The binder covered a surface of the copper resistance protein CopZ made of β-strands and adjoining loops, where methionines, histidines and small nonpolar residues lay among charged groups. It was a 65-residue minibinder that set its first helix across the strands, its second helix beside a loop, and a short N-terminal strand along the target's C-terminal stretch.

Target sequence: MRRVAATALLAAGALALAGCGTGSDSGSGSGSGDSGADLSVSGAYMPQPVSDSMAAGFLTVTNDGDEAAELTSITSQIGQVTLHETVDSAMREMTDAEVPAHGRLVFESGANHLMFEKLKRKPKQGETVEIELHFAGTDPVTVEMPVKPATYRPASGH

Starting binder: DEEFDEGNFKIQYYEFKRLYKSDEKAEEKFLREFGEVLREERFSDPRGRRLVRLYRRFERERRRR

In silico complex, binder last:
Amino acid sequence: MRRVAATALLAAGALALAGCGTGSDSGSGSGSGDSGADLSVSGAYMPQPVSDSMAAGFLTVTNDGDEAAELTSITSQIGQVTLHETVDSAMREMTDAEVPAHGRLVFESGANHLMFEKLKRKPKQGETVEIELHFAGTDPVTVEMPVKPATYRPASGH
Amino acid sequence: DEEFDEGNFKIQYYEFKRLYKSDEKAEEKFLREFGEVLREERFSDPRGRRLVRLYRRFERERRRR
């Protein structure tokens, strides 16, 4: 996969690299490069939470398109959702969530996760939680997350 | 296929602490809820023992503060 789309290069000038701080698409390149993404979501699930106020969620976003996409937010009617990463057992909010062209953005236990807060109700195993993933410049993707046993994860290597 | 994952309990514990800024009452409530899950599951298999060890680790960490 190449950046031959020249998405940052309005004059087709390769030396726009010399202006690599110029982030001014000057309105002509107004960030519409996202039109080339081809996004899908798989493997969504929520382990039944221990507490009644927060839950974790996991999923994979796959991009089969030629242009990267940025996941800007996730919404849900059961609570507030943030994207978090795990670094050496410390949790912190992710500041960037890019889905590379011909790549994936993965949320799995031990790495990145969705964090649901201020839950309106405690999800129970066997229920489904609906979420909406919002991407820059494309329509949102609606996903249903089955609620699984609290100790569940899919086997690795699939 | 599925695997046993204690990581979700780790996530919930540390995220709870981060959100409530280590509020002792909130942390005690969480550990009480975790303890209730352990009792309900009737842990006669090795997977349940892993959760008991994780619970004890969290209690030790709390007491050191």

All structures and binding outcomes here came from computed predictions of the interface, and none was measured. Each round made one substitution in the incumbent, the best design up to that point.

Round 1 tried V37Y in the binder's second helix, where Val37 had no steady contact with the target. The substitution was predicted to make a tighter binder than the starting design. Tyr37 packed against the target's Val50 and Ala150, so the longer aromatic side chain probably reached a nonpolar patch that valine could not. V37Y was carried forward.

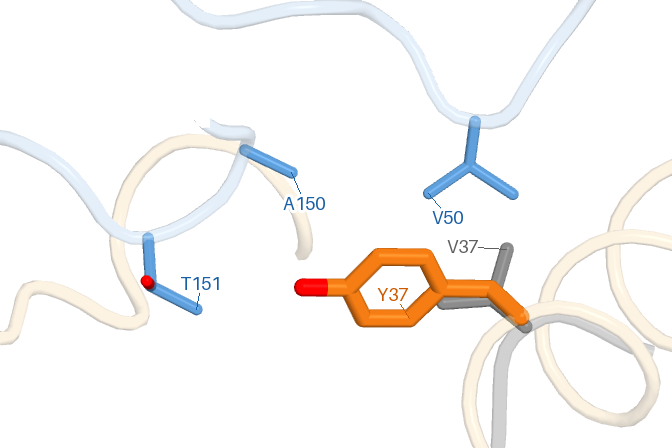
V37Y beside the target's Val50, Ala150 and Thr151, with the old side chain in gray, the new one in orange and target residues in blue. The close-ups each come from a single predicted structure, whose polar contacts are dashed; the discussion ignores those that don't recur across predictions.

Round 2 tried E15L in the first helix. Glu15 had hydrogen-bonded to the target's His84 and His113 and packed on Met54, His84, Met91 and Met115, close to the like-charged Glu117. We expected this variant to bind far more weakly than the incumbent. Leu15 touched only Met54 and Met115, and the binder's Arg18 lost its salt bridge to the target's Glu117. Leucine cannot hydrogen-bond to histidines, and that loss probably outweighed any relief of repulsion.

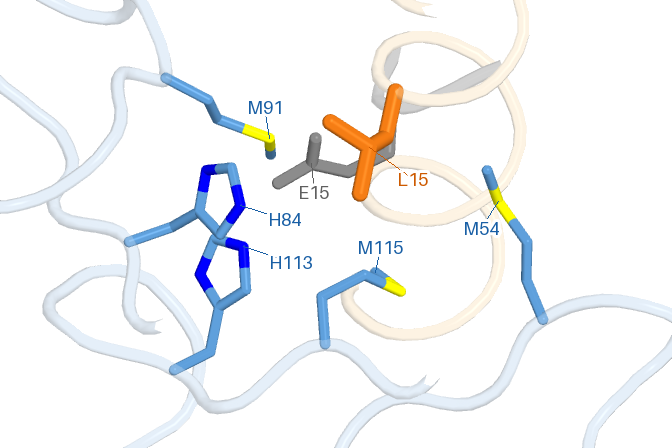
E15L among the target's Met54, His84, Met91, His113 and Met115.

Round 3 tried I11V, also in the first helix, where Ile11 rested on the target's Ala56, Phe58, Met91 and His113. This left the predicted hold much looser. Val11 kept Met91 and His113 but no longer reached Ala56 or Phe58, and the binder's Asp1 came away from the target's Ala155. In this design, the shorter side chain may have underfilled the pocket.

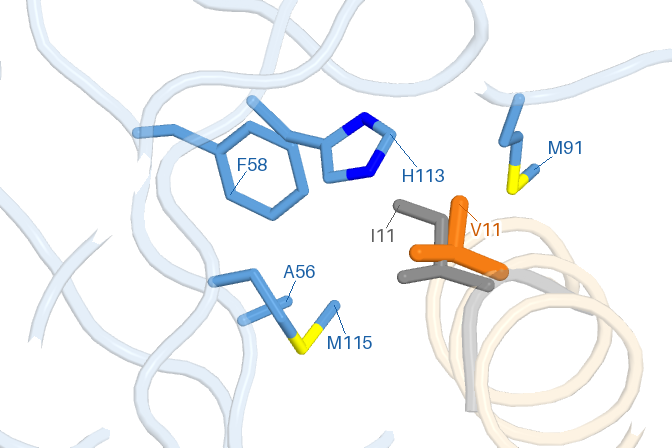
I11V with the target's Ala56, Phe58, Met91, His113 and Met115.

Round 4 tried F43Y in a binder loop, where Phe43 only grazed the target's Thr151. The computed verdict was essentially unchanged binding, and the incumbent stayed. Tyr43 made no steady contact, so its added hydroxyl apparently had nothing to engage.

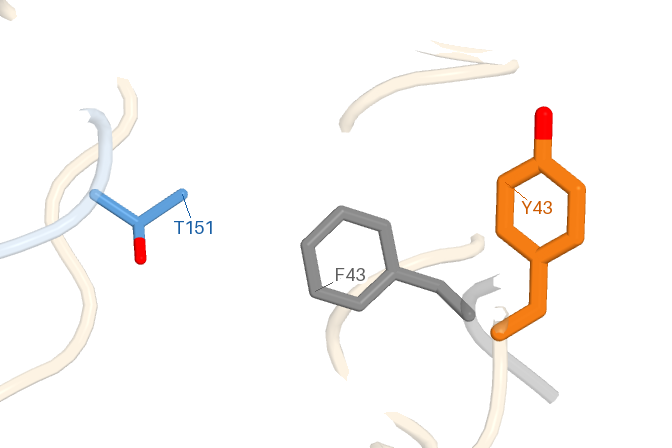
F43Y near the target's Thr151.

Round 5 tried I11N, replacing the isoleucine that lay against the target's Ala56, Phe58, Met91 and His113. On the prediction, I called it a heavy loser for binding. The complex could not be modelled with confidence, so no new contacts could be assigned. A polar amide was plausibly a poor match for this largely nonpolar pocket.

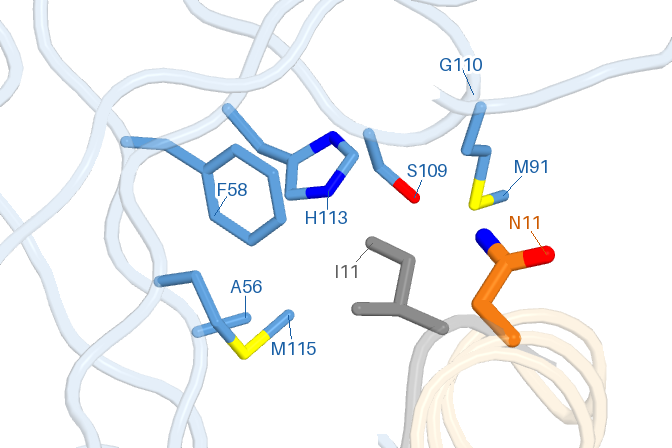
I11N with the target's Ala56, Phe58, Met91, His113 and Met115 among the residues drawn.

Round 6 tried E33Q in the second helix, where Glu33 sat close to another negative charge, the target's Asp52. The substitution was predicted to tighten binding. Gln33 hydrogen-bonded to Asp52 and packed on Ser51, suggesting that a neutral amide of similar size had turned repulsion into attraction. The binder's Arg18 also traded the target's Glu117 for His84 and Met91. E33Q joined V37Y in the incumbent.

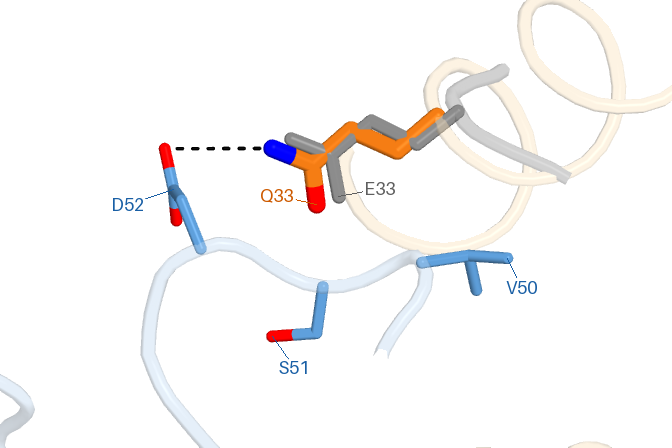
E33Q beside the target's Val50, Ser51 and Asp52.

Round 7 tried Q12E in the first helix. Gln12 had packed on the target's Pro49 and hydrogen-bonded to the backbone of Val50 and Ser51. We expected far weaker binding than the incumbent's. Glu12 kept those contacts and even added to them, but the binder's Asn8 lost its bond to the target's Gln48 backbone, and Ile11 lost the target's Ala56. The cost may have come from burying a negative charge against the loop that carries Asp52.

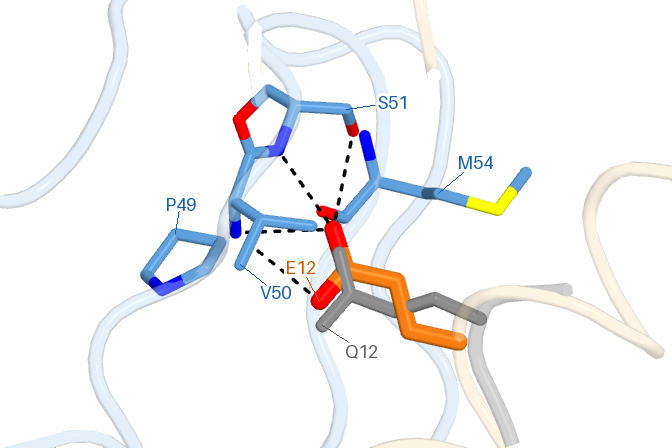
Q12E with the target's Pro49, Val50, Ser51 and Met54.

Round 8 tried R47E in the third helix, where Arg47 had no steady target contact. The modelled hold became much looser. Glu47 made no contact either, although elsewhere the binder's Asp5 lost its salt bridge to the target's Arg153, and Phe16 and Arg18 also gave up contacts. Local contacts did not explain this; the charge reversal may have disturbed the binder's own fold or electrostatics.

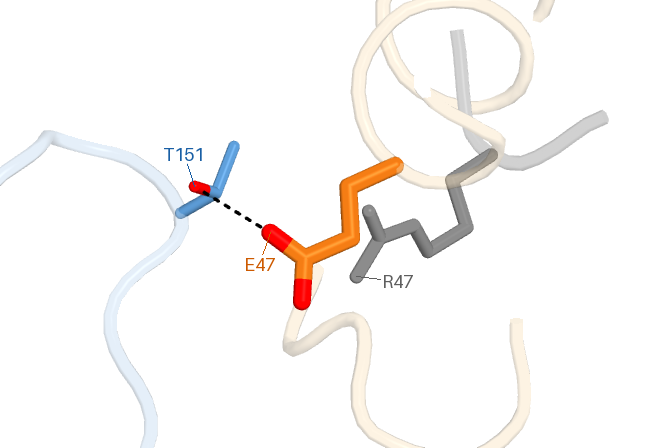
R47E with the target's Thr151.

Round 9 tried F16T in the first helix, where Phe16 packed on the target's Ser51 and Met54. The predicted verdict was improved binding. Thr16 merely brushed Met54, so the gain did not come from any visible new contact. Perhaps the bulky ring had crowded this edge of the interface. F16T was carried forward with V37Y and E33Q.

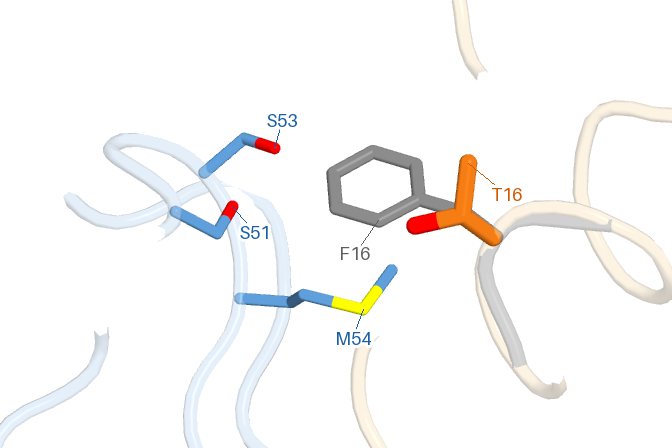
F16T beside the target's Ser51, Ser53 and Met54.

Round 10 tried E24K in a binder loop, where Glu24 had no steady target contact. I called it neutral for predicted binding and it was not kept. Lys24 also lay clear of the target, probably too far away for its charge to matter.

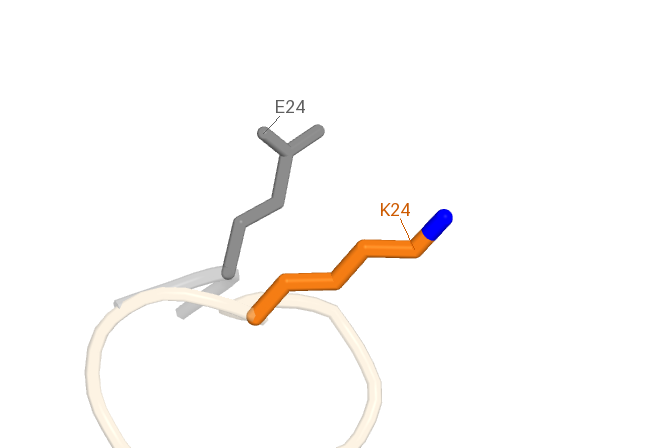
E24K, with no target residue close enough to be drawn.

Round 11 tried D5Y, just after the binder's short strand. Asp5 had hydrogen-bonded to the target's Ser109, paired backbone to backbone with Thr151, and formed a salt bridge with Arg153. The substitution was predicted to make a far looser binder. Tyr5 only packed on Thr151, and the pose shifted. The binder's Asp1 and Glu3 lost their backbone bonds to the target's Ala155 and Arg153, despite some new contacts nearby. The small carboxylate had probably helped hold the strand in register.

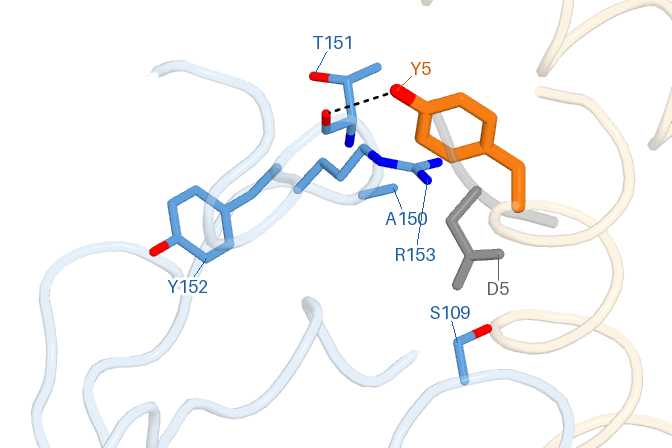
D5Y with the target's Ser109, Ala150, Thr151, Tyr152 and Arg153.

Round 12 tried G7E early in the first helix, where Gly7 scarcely met the target's Ser109. We expected binding on par with the incumbent's, and the incumbent stayed. Glu7 packed on the target's Ser109 and Gly110, while the salt bridge to its Arg153 passed from the binder's Asp5 to Glu3. These changes appeared to offer little net benefit.

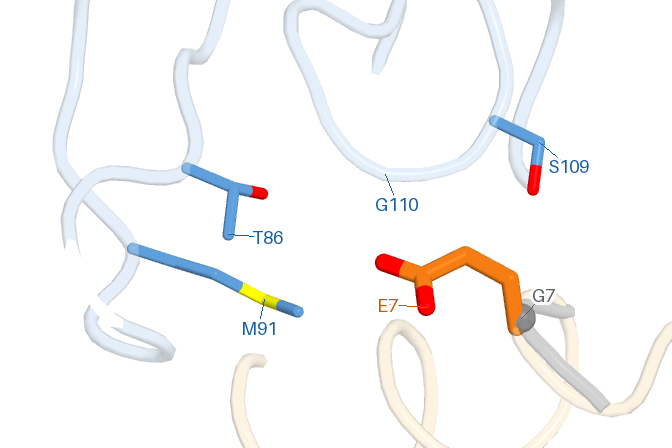
G7E near the target's Thr86, Met91, Ser109 and Gly110.

Round 13 tried I11T, with Ile11 still seated on the target's Ala56, Phe58, Met91 and His113. This left the predicted hold far looser. Thr11 kept Met91 and His113 and hydrogen-bonded to the target's Gly110 backbone, but lost Ala56 and Phe58. The pose shifted, and the binder's N-terminal strand lost backbone pairing. The hydroxyl may have drawn the helix toward a polar partner at the expense of the pocket.

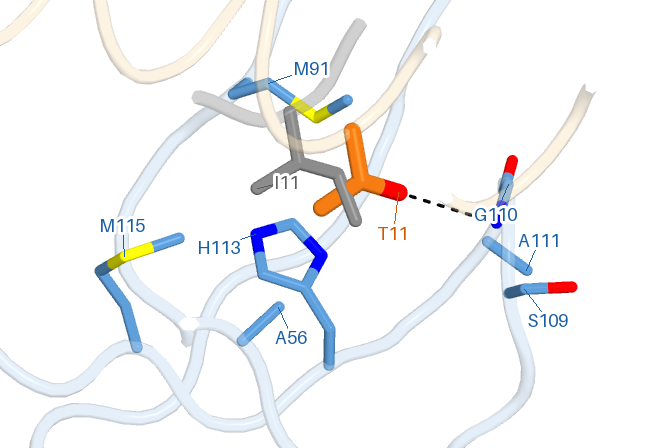
I11T with the target's Ala56, Met91, Gly110, His113 and Met115 among the residues drawn.

Round 14 tried R18I in the first helix. Arg18 had hydrogen-bonded to the target's His84 and Met91 backbone and packed on Met91 and Arg92. The computed verdict was little change in binding, so it was not kept. Ile18 retained only the packing on Met91, while the binder's Ile11 gained the target's Met115. The arginine's bonds were probably worth little, or were offset by that packing.

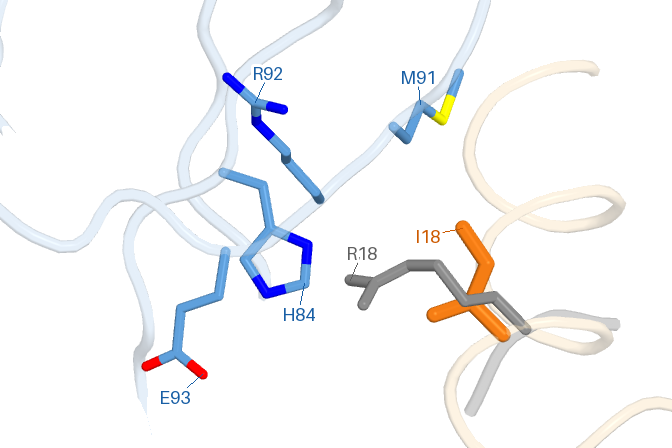
R18I beside the target's His84, Met91, Arg92 and Glu93.

Round 15 tried Y20F in the loop after the first helix, where Tyr20 packed on the target's Met54 and hydrogen-bonded to Glu117. I called it neutral for predicted binding, and the incumbent stayed. Phe20 lost the hydrogen bond and only grazed Met54, suggesting that these peripheral contacts contributed little.

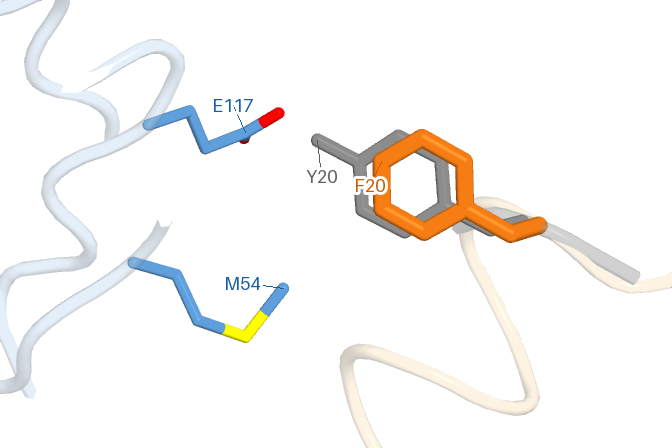
Y20F with the target's Met54 and Glu117.

Round 16 tried I11V again, now in an incumbent that also carried E33Q+F16T. Ile11 touched the target's Ala56, Phe58, Met91 and His113 as before. This time the binder was predicted to be neither tighter nor looser, and the substitution was not kept. Val11 again lost Phe58 but, unlike in round 3, held on to Ala56. The intervening substitutions may have let the helix seat a smaller nonpolar side chain, though neither could be singled out.

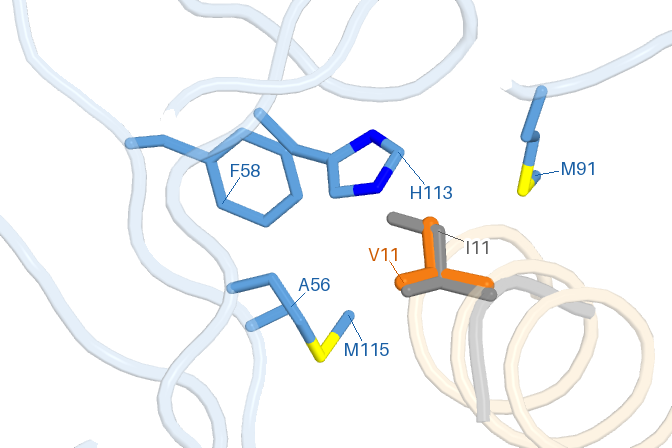
I11V with the target's Ala56, Phe58, Met91, His113 and Met115.

Round 17 tried Y37F, where Tyr37 packed on the target's Val50 and Ala150. We expected binding to match the incumbent's, and tyrosine was retained. Phe37 made the same contacts, which pointed to the ring rather than the hydroxyl as the source of the gain in round 1.

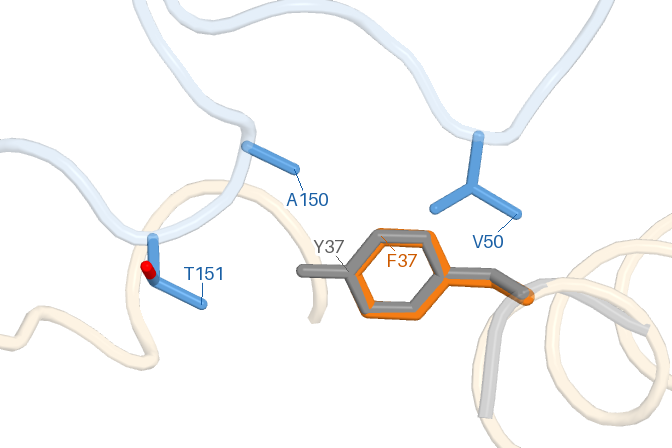
Y37F beside the target's Val50, Ala150 and Thr151.

The best design overall was the incumbent from round 9, carrying V37Y+E33Q+F16T. It was predicted to bind far better than the start, with a confidently modelled interface.

Final binder: DEEFDEGNFKIQYYETKRLYKSDEKAEEKFLRQFGEYLREERFSDPRGRRLVRLYRRFERERRRR

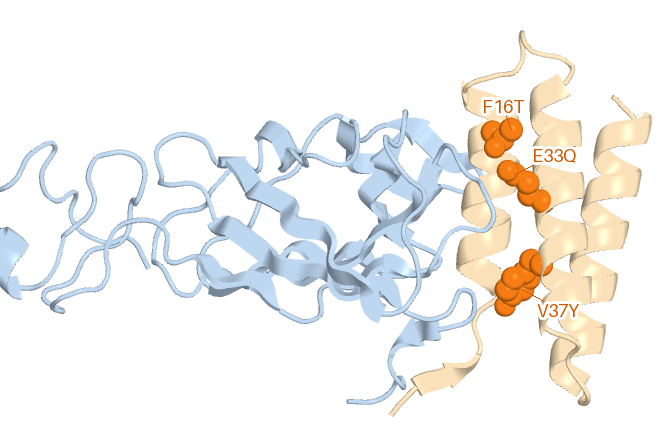
The whole final complex, with the target in pale blue, the binder in pale orange and the side chains that differ from the start as orange spheres.

Against this surface of CopZ, the predictions favored a first helix with a nonpolar side chain at binder position 11, a neutral glutamine at 12 for the target's Val50 and Ser51 backbone, and a glutamate at 15 for its His84 and His113. Isoleucine was the dependable choice for the pocket at the target's Ala56 and Phe58, and valine sufficed only in the later design. They also favored aspartate at binder position 5, with the short strand paired along the target's Thr151 to Ala155. Gains came from an aromatic ring at 37 over the target's Val50 and Ala150, a neutral amide at 33 facing its Asp52, and threonine in place of phenylalanine at 16.

Binder positions 7, 18, 20, 24 and 43 tolerated the substitutions tried. The predictions argued against polar residues at 11, negative charge at 12 or 33, leucine at 15 and a bulky ring at 5. They also disfavored reversing the charge of the binder's Arg47, even though it made no steady contact with the target.